Notebook: a nanobody on the exodeoxyribonuclease 7 small subunit

The surface covered by the binder is helical: two helical stretches of the target, joined by a loop, offer a greasy strip bordered by many acidic and a few basic side chains. The target is the small subunit of exodeoxyribonuclease 7 from Succinivibrionaceae, part of an enzyme that degrades single-stranded DNA. The binder is a nanobody. Structures and outcomes alike were computed by a model; nothing here was observed in an experiment.

Target sequence: MSDNKMHSLEERFAQLQEIISKLEQGNLSLDESIEAYTAGMKLAASCRSTLDEMQAKVQAAREQAQVVTATNAPSGTNQ
Starting nanobody: QVQLQESGGGLVQPGGSLRLSCAASGTIFKYGTRGWYRQAPGKERELVASIMIFDITEYAESVEGRFTISRDNVKNTLYLQMNSLKPEDTAMYYCRDEKRDSWGQGTQVTVSS

In silico complex, binder last:
């Protein structure tokens, strides 16, 4: 996993928190609130997509570790 | 109604830079989502970058760290700064106003050695 994806996730989460804060302040017009809600929905979907990618990479790494372990296993494992 | 006009495309060598501009006229909602899309020959049009309320930005993974979207609400102009260009960035680039569902005519970017 590159630092770029982890940094991007943290940045998007911080942006989502900012949107929530601005919506809670009650200072937005109706049109601004609709745009903020839309932006928040897109950011949340982006965060979920990134988390799904990380989960897939973790699973692939676990499977690779299992292959390495099996390759290095002593003979006679079914003894 | 919003009318959009792109400019700034051209031919550039790999590793070069270009800055695209999209001038908007008509009724503008300054907090609305705007974006840059591109379409290479034989490919579907894809999102490159978007800018939303509070200047929140999104980028396609293929351009992250190389391209920067921005806007000037006084001039009603959207920008795409494109650095470290690659042949894969060759495409027609379009700006879009999401609220009006309006598109520009496009500007060609060609990256070739």
């Amino acid at each position: 996993m590159s630092d770029n994806k982890m940094h991007s996730l943290e940045e998007r989460f911080a942006q989502l928190q900012e949107i929530i804060s601005k919506l809670e302040q009650g200072n937005l017009s109706l049109d601004e609130s609709i745009e903020a809600y839309t932006a928040g929905m897109k950011l949340a979907a982006s965060c979920r997509s990134t988390l799904d990618e990380m989960q897939a990479k973790v699973q692939a790494a676990r499977e690779q570790a299992q292959v390495v372990t099996a390759t290095n296993a002593p003979s006679g494992t079914n003894q | 109604q919003v009318q959009l006009q792109e400019s700034g495309g051209g031919l550039v060598q790999p590793g070069g830079s270009l800055r695209l501009s999209c001038a908007a006229s008509g009724t503008i909602f300054k907090y609305g989502t705007r974006g840059w899309y591109r379409q290479a020959p034989g490919k579907e049009r894809e999102l490159v970058a978007s800018i939303m309320i509070f200047d929140i930005t999104e980028y396609a993974e293929s351009v992250e760290g190389r391209f920067t979207i921005s806007r000037d609400n006084v001039k009603n102009t959207l920008y795409l700064q494109m650095n470290s260009l690659k042949p894969e960035d060759t495409a027609m680039y379009y700006c879009r106003d999401e609220k009006r569902d309006s598109w520009g005519q496009g500007t060609q970017v060609t990256v070739s050695s």

Residues were numbered sequentially along each chain. In the starting design, three CDR2 residues supplied most of the greasy contact: I53 lay against target E32, E35 and A36, F54 against K22 and L28, and I56 against Q15, I19 and L43. M52 covered A39 and K42. From CDR1, F29 met D31 and E35, and Y31 met E32. Framework residue E61 formed a salt bridge with target K5 but sat near the like charge of target E53. This design was the first reference; each mutant was compared with the reference of the moment.

Mutant 1. The edits were T33→D + I53→K. Binder T33 had only grazed target E35 and K42, while I53 packed against E32, E35 and A36. The mutant scored far below the reference, which was kept. The model could not place it with confidence, so there were no new contacts to read. One plausible factor is the negative charge of D33 near target E35; the share of K53 cannot be separated.

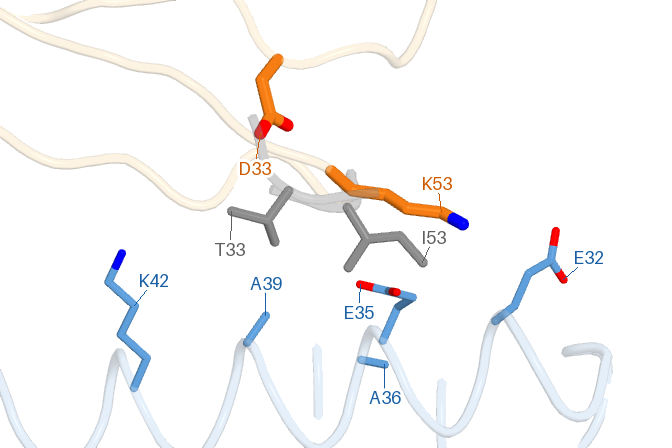
Close-up of T33→D and I53→K, with the old side chains gray, the new ones orange and target residues E32, E35, A36, A39 and K42 blue. The close-ups each come from a single predicted structure, whose polar contacts are dashed; the text follows the consensus of the predictions, so the two can differ.

Mutant 2. Three edits came together: G32→R + T33→V + E58→N. All three old residues made only slight contacts, G32 with target E35, T33 with E35 and K42, and E58 with K42, L43 and S46. The modelled interface deteriorated severely, and the reference stood. No reliable pose emerged, and the earlier contacts do not explain so large a drop.

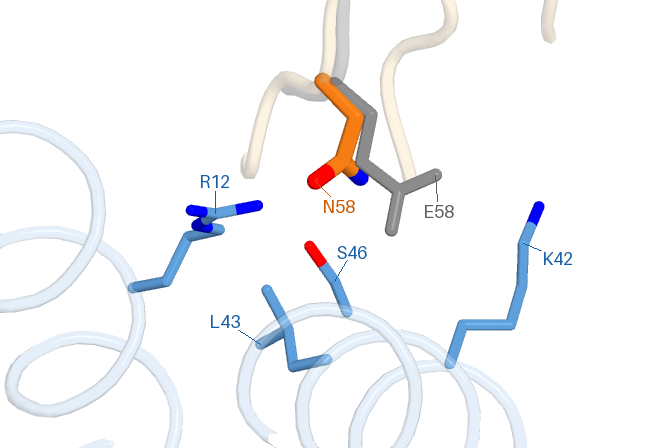
Close-up of E58→N, laid onto the earlier design's pose, with target residues R12, K42, L43 and S46.

Mutant 3. The edits were F29→Y + S50→W + F54→Q. F29 packed on target D31 and E35, F54 on K22 and L28, and the small S50 lightly met K42. By the score this mutant was far inferior, and none of its edits was carried forward. Its binding position was not predicted reliably. Bulky W50 may have been too large for the place of a serine, but the trial does not isolate it.

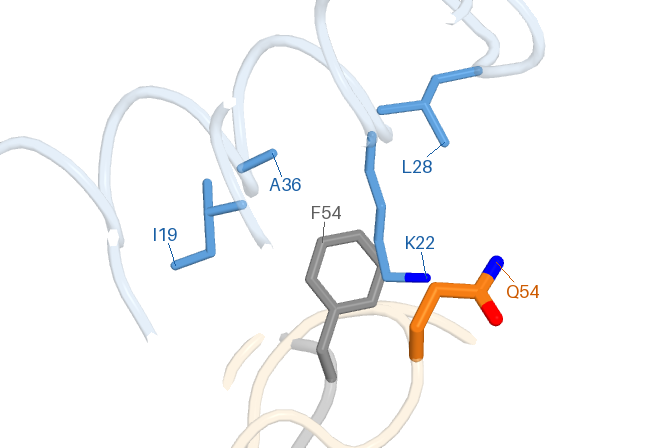
Close-up of F54→Q, with target residues I19, K22, L28 and A36.

Mutant 4. Here F29→Y + F54→Y were made together, each adding a hydroxyl to a phenylalanine ring. The old rings touched target D31 and E35 (F29) and K22 and L28 (F54). The mutant was predicted to bind better and became the reference, with both edits retained. Y29 kept its packing and gained a hydrogen bond to the backbone of D31; Y54 packed on I19 and K22 and hydrogen-bonded to E32. I53 lost its packing on A36. The likely benefit was added polar contact without loss of the aromatic rings, though the two edits were not tested apart.

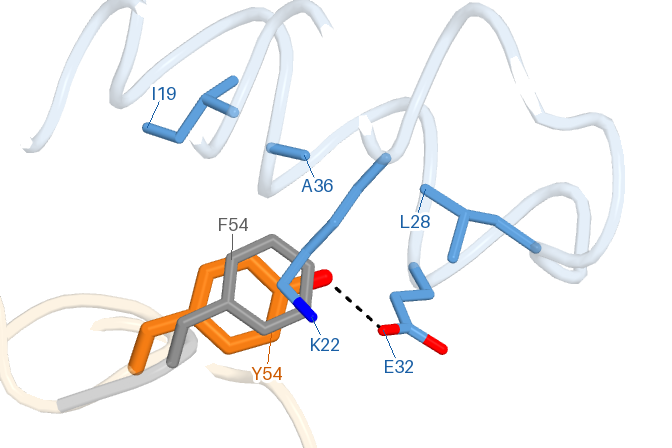
Close-up of F54→Y, with target residues I19, K22, L28, E32 and A36.

Mutant 5. The edits were Y29→S + Y31→R + Y54→F. In the reference, Y29 held target D31 and E35, Y31 packed on D31, E32 and E35 with a hydrogen bond to E32, and Y54 used I19, K22 and E32. The mutant scored below the reference, which remained in place. S29 had no steady contact, R31 formed a salt bridge with E32, and F54 returned to K22 and L28. I53 regained A36, but M52 lost K42. Serine was probably too small to replace the ring at 29, and the new salt bridge did not make up for the combined losses.

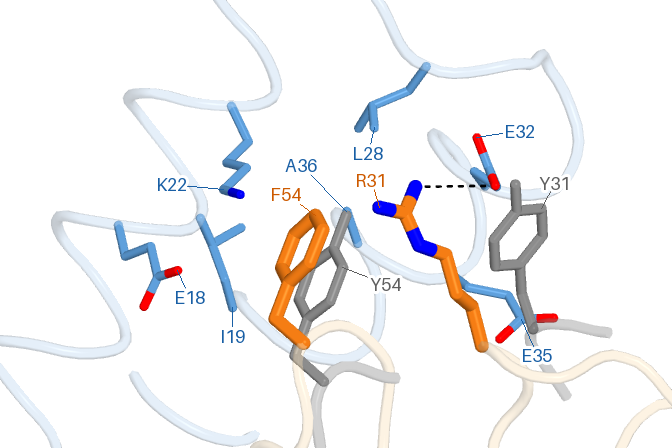
Close-up of Y31→R and Y54→F, with target residues E18, I19, K22, L28, E32, E35 and A36.

Mutant 6. A single edit, I56→P, replaced the CDR2 isoleucine that packed on target Q15, I19 and L43. Predicted binding was far worse, and I56 stayed. The model gave no dependable placement. Proline restricts the backbone and has a different shape from isoleucine, either of which could have disturbed this greasy contact.

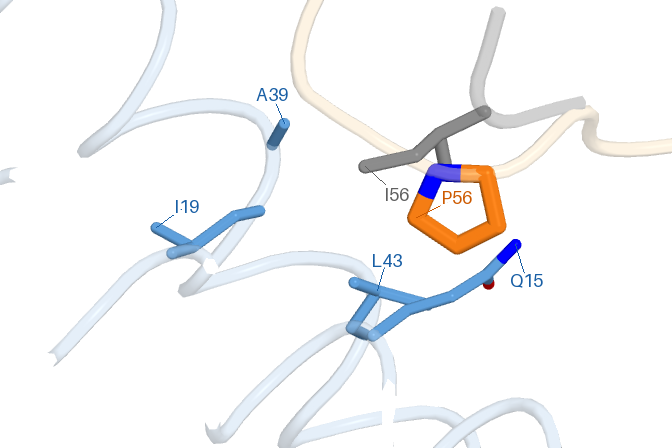
Close-up of I56→P, laid onto the earlier design's pose, with target residues Q15, I19, A39 and L43.

Mutant 7. The edits were Y54→N + E58→D. Y54 packed on target I19 and K22 and hydrogen-bonded to E32, whereas E58 scarcely met K42. The result was far inferior by the score, so the reference was unchanged. With the pose uncertain, no replacement contacts could be assigned. Asparagine lacks the aromatic ring of Y54, a likely cost, although E58→D was changed at the same time.

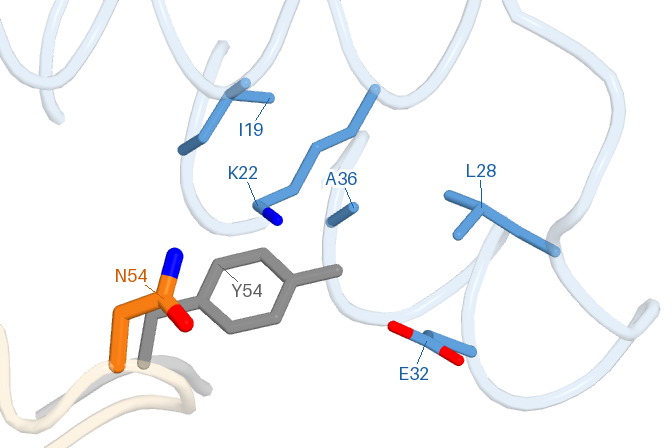
Close-up of Y54→N, laid onto the earlier design's pose, with target residues I19, K22, L28, E32 and A36.

Mutant 8. The edits were Y31→D + I53→G. Binder Y31 packed on target D31, E32 and E35 and hydrogen-bonded to E32; I53 packed on E32 and E35. The modelled interface collapsed to a far worse result, and both edits were dropped. No trustworthy pose remained. An aspartate facing three acidic target residues would be expected to meet repulsion, while glycine removed the whole side chain at 53; their effects cannot be divided.

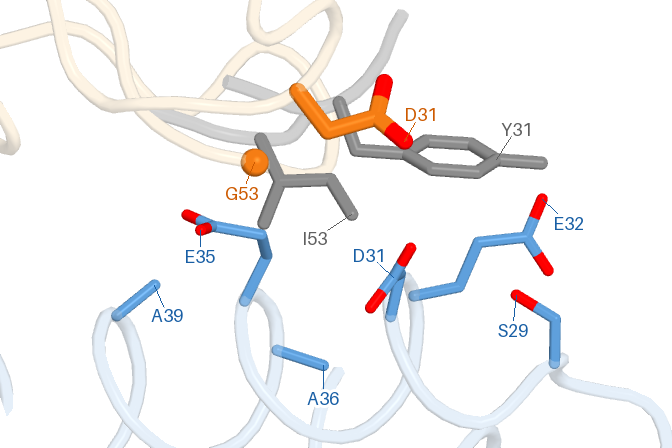
Close-up of Y31→D and I53→G, with target residues S29, D31, E32, E35, A36 and A39.

Mutant 9. The only edit was E58→F, at a CDR2 position where the glutamate had barely reached target K42. The modelled interface improved, and F58 entered the reference. The new ring packed on R12, K42 and L43, and M52 gained contact with T38. A large aromatic side chain probably covered L43 and the carbon-rich parts of its basic neighbors better than glutamate did.

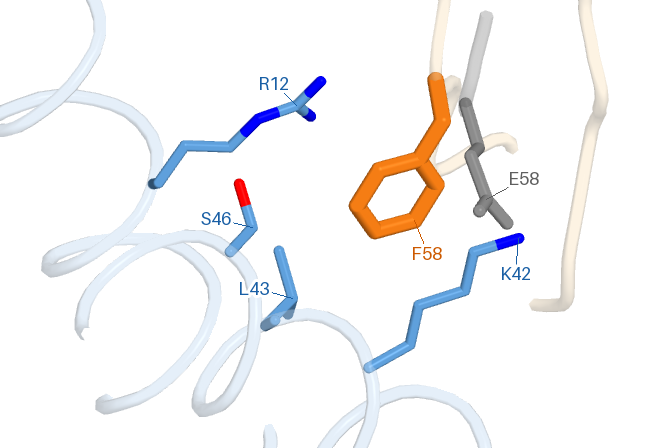
Close-up of E58→F, with target residues R12, K42, L43 and S46.

Mutant 10. The edits were I56→F + F58→Y. I56 packed on target Q15, I19 and L43, and F58 on R12, K42 and L43. This mutant was predicted to bind far worse; the reference kept both old residues. F56 met Q15, E18 and I19, while Y58 touched only S46. M52 exchanged T38 for L43, Y54 lost I19, and the backbone hydrogen bond from T57 to R12 disappeared. E61 gained packing and a salt bridge with K5. That charged contact apparently did not offset the disrupted CDR2 packing.

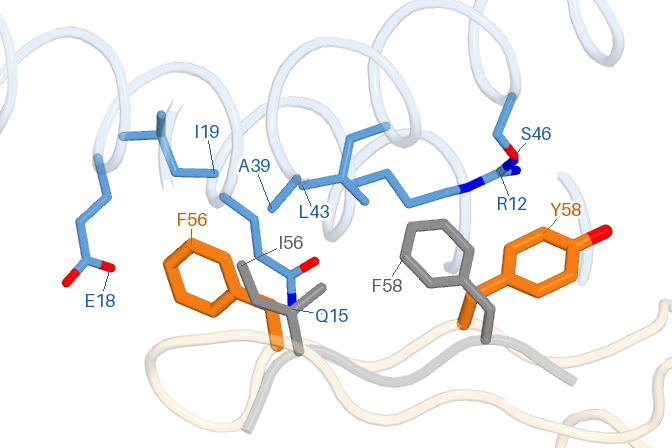
Close-up of I56→F and F58→Y, with target residues R12, Q15, E18, I19, A39, L43 and S46.

Mutant 11. The edits were Y31→G + G32→A + K99→R. Y31 packed on target E32 and E35 and hydrogen-bonded to E32; G32 and the CDR3 residue K99 only brushed E35. The mutant scored above the reference and replaced it, with all three edits kept. G31 and A32 made slight contact with E35, while R99 formed a salt bridge with D31 and packed on I34. The unchanged T33 gained a hydrogen bond to E35. The new arginine contacts probably helped outweigh the lost tyrosine, but no single edit can take the credit.

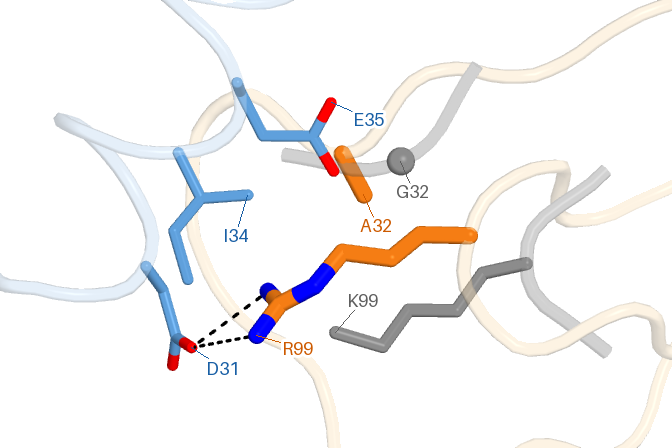
Close-up of G32→A and K99→R, with target residues D31, I34 and E35.

Mutant 12. The edits were Y29→F + F58→E, each restoring a starting residue. Y29 packed on target D31 and E35 and hydrogen-bonded to E35; F58 covered R12, K42 and L43. The mutant was inferior by the score, and the reference remained. F29 still packed on D31 and E35, and added E32, but E58 only grazed K42. M52 lost T38, and I53 lost A36. The loss of the ring at 58 is a likely contributor, in keeping with mutant 9.

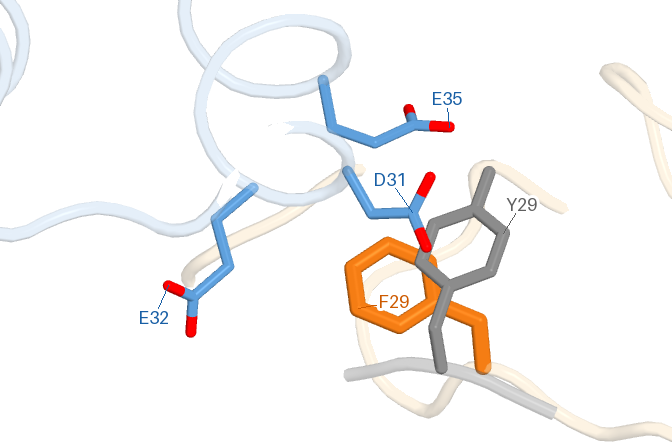
Close-up of Y29→F, with target residues D31, E32 and E35.

Mutant 13. The edits were I53→V + Y54→R + R99→K. I53 packed on target E32, E35 and A36, Y54 on I19 and K22, and R99 bridged to D31 and packed on I34. Predicted binding was much worse, and all three edits were discarded. The model was unsure how this mutant would sit. R54 may have been unfavorable near the like-charged K22, but the other edits leave that open.

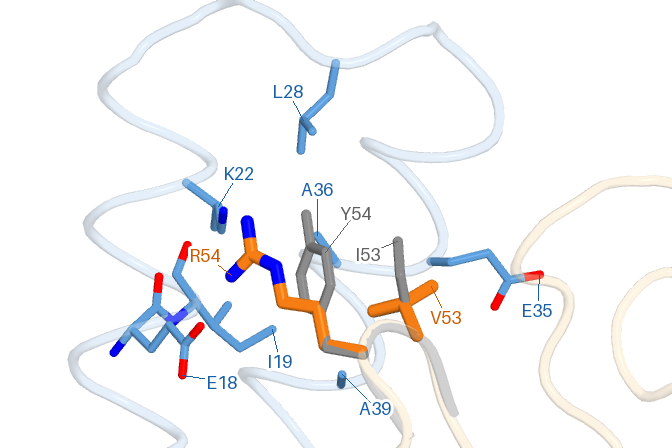
Close-up of I53→V and Y54→R, laid onto the earlier design's pose, with target residues E18, I19, K22, L28, E35, A36 and A39.

Mutant 14. One edit, I56→E, put a charged side chain where isoleucine had packed on target Q15, I19 and L43. The score fell far below that of the reference, and I56 was retained. No contacts could be read with confidence. A likely reason is the cost of placing a negative charge against the greasy I19 and L43.

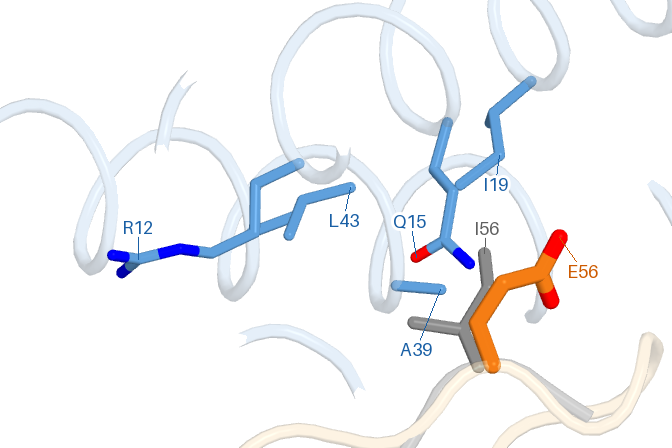
Close-up of I56→E, with target residues R12, Q15, I19, A39 and L43.

Mutant 15. The edits were I56→N + T57→S. I56 again packed on target Q15, I19 and L43, while the backbone of T57 hydrogen-bonded to R12. The modelled interface deteriorated greatly, leaving the reference unchanged. Its pose could not be settled. Polar N56 probably suited the greasy patch poorly; the contribution of S57 is unknown.

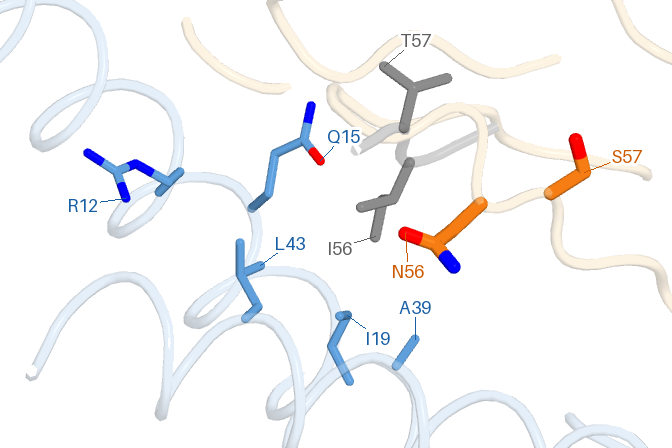
Close-up of I56→N and T57→S, with target residues R12, Q15, I19, A39 and L43.

Mutant 16. The edits were Y29→M + I56→F + T57→S. Y29 packed on target D31 and E35 with a hydrogen bond to E35, I56 packed on Q15, I19 and L43, and the backbone of T57 bonded to R12. The mutant was predicted to bind worse, so the reference was kept. M29 still packed on D31 and E35. F56 kept its old contacts and added E18, and F58 gained S46, but S57 had no steady contact. The extra packing seemingly failed to repay the lost hydrogen bonds.

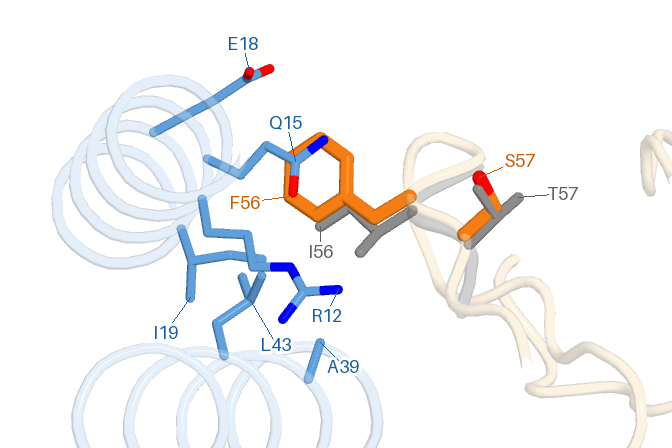
Close-up of I56→F and T57→S, with target residues R12, Q15, E18, I19, A39 and L43.

The overall best was therefore mutant 11, which carried F29→Y, F54→Y, E58→F, Y31→G, G32→A and K99→R. It was predicted to bind far better than the starting design, and its modelled interface was confident.

Final nanobody: QVQLQESGGGLVQPGGSLRLSCAASGTIYKGATRGWYRQAPGKERELVASIMIYDITFYAESVEGRFTISRDNVKNTLYLQMNSLKPEDTAMYYCRDERRDSWGQGTQVTVSS

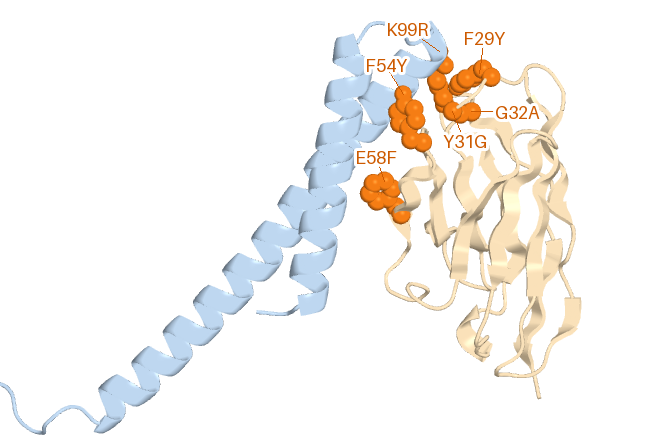
The whole final complex, with the target pale blue, the binder pale orange and the side chains that differ from the start shown as orange spheres.

What this target wants from a binder, as far as the predictions go, is a greasy CDR2 framed by well-placed polar contacts. Position 56 carried the clearest demand: isoleucine fitted against target Q15, I19 and L43, and proline or glutamate alone was predicted to be far worse. Asparagine and phenylalanine also appeared only in mutants that lost ground, though alongside other edits. At 58, phenylalanine was favored over glutamate in a direct test, covering R12, K42 and L43; tyrosine fared poorly together with I56→F.

Other preferences are less certain because edits were combined. Tyrosine is favored at 29 and 54, where a ring can pack while its hydroxyl offers polar contact. Isoleucine is the safer choice at 53, since lysine, glycine and valine all occurred in much weaker mutants. Arginine at 99 suits the acidic D31 and also reaches I34. Position 31 tolerated glycine in the best design, so a large side chain there does not appear essential. T33 is worth keeping for its hydrogen bond to E35, and T57 for its backbone bond to R12.

The predictions advise against adding acidic side chains beside target D31, E32 and E35, or placing charge against I19 and L43. They also suggest that a new salt bridge is a poor trade if it comes with lost packing in CDR2.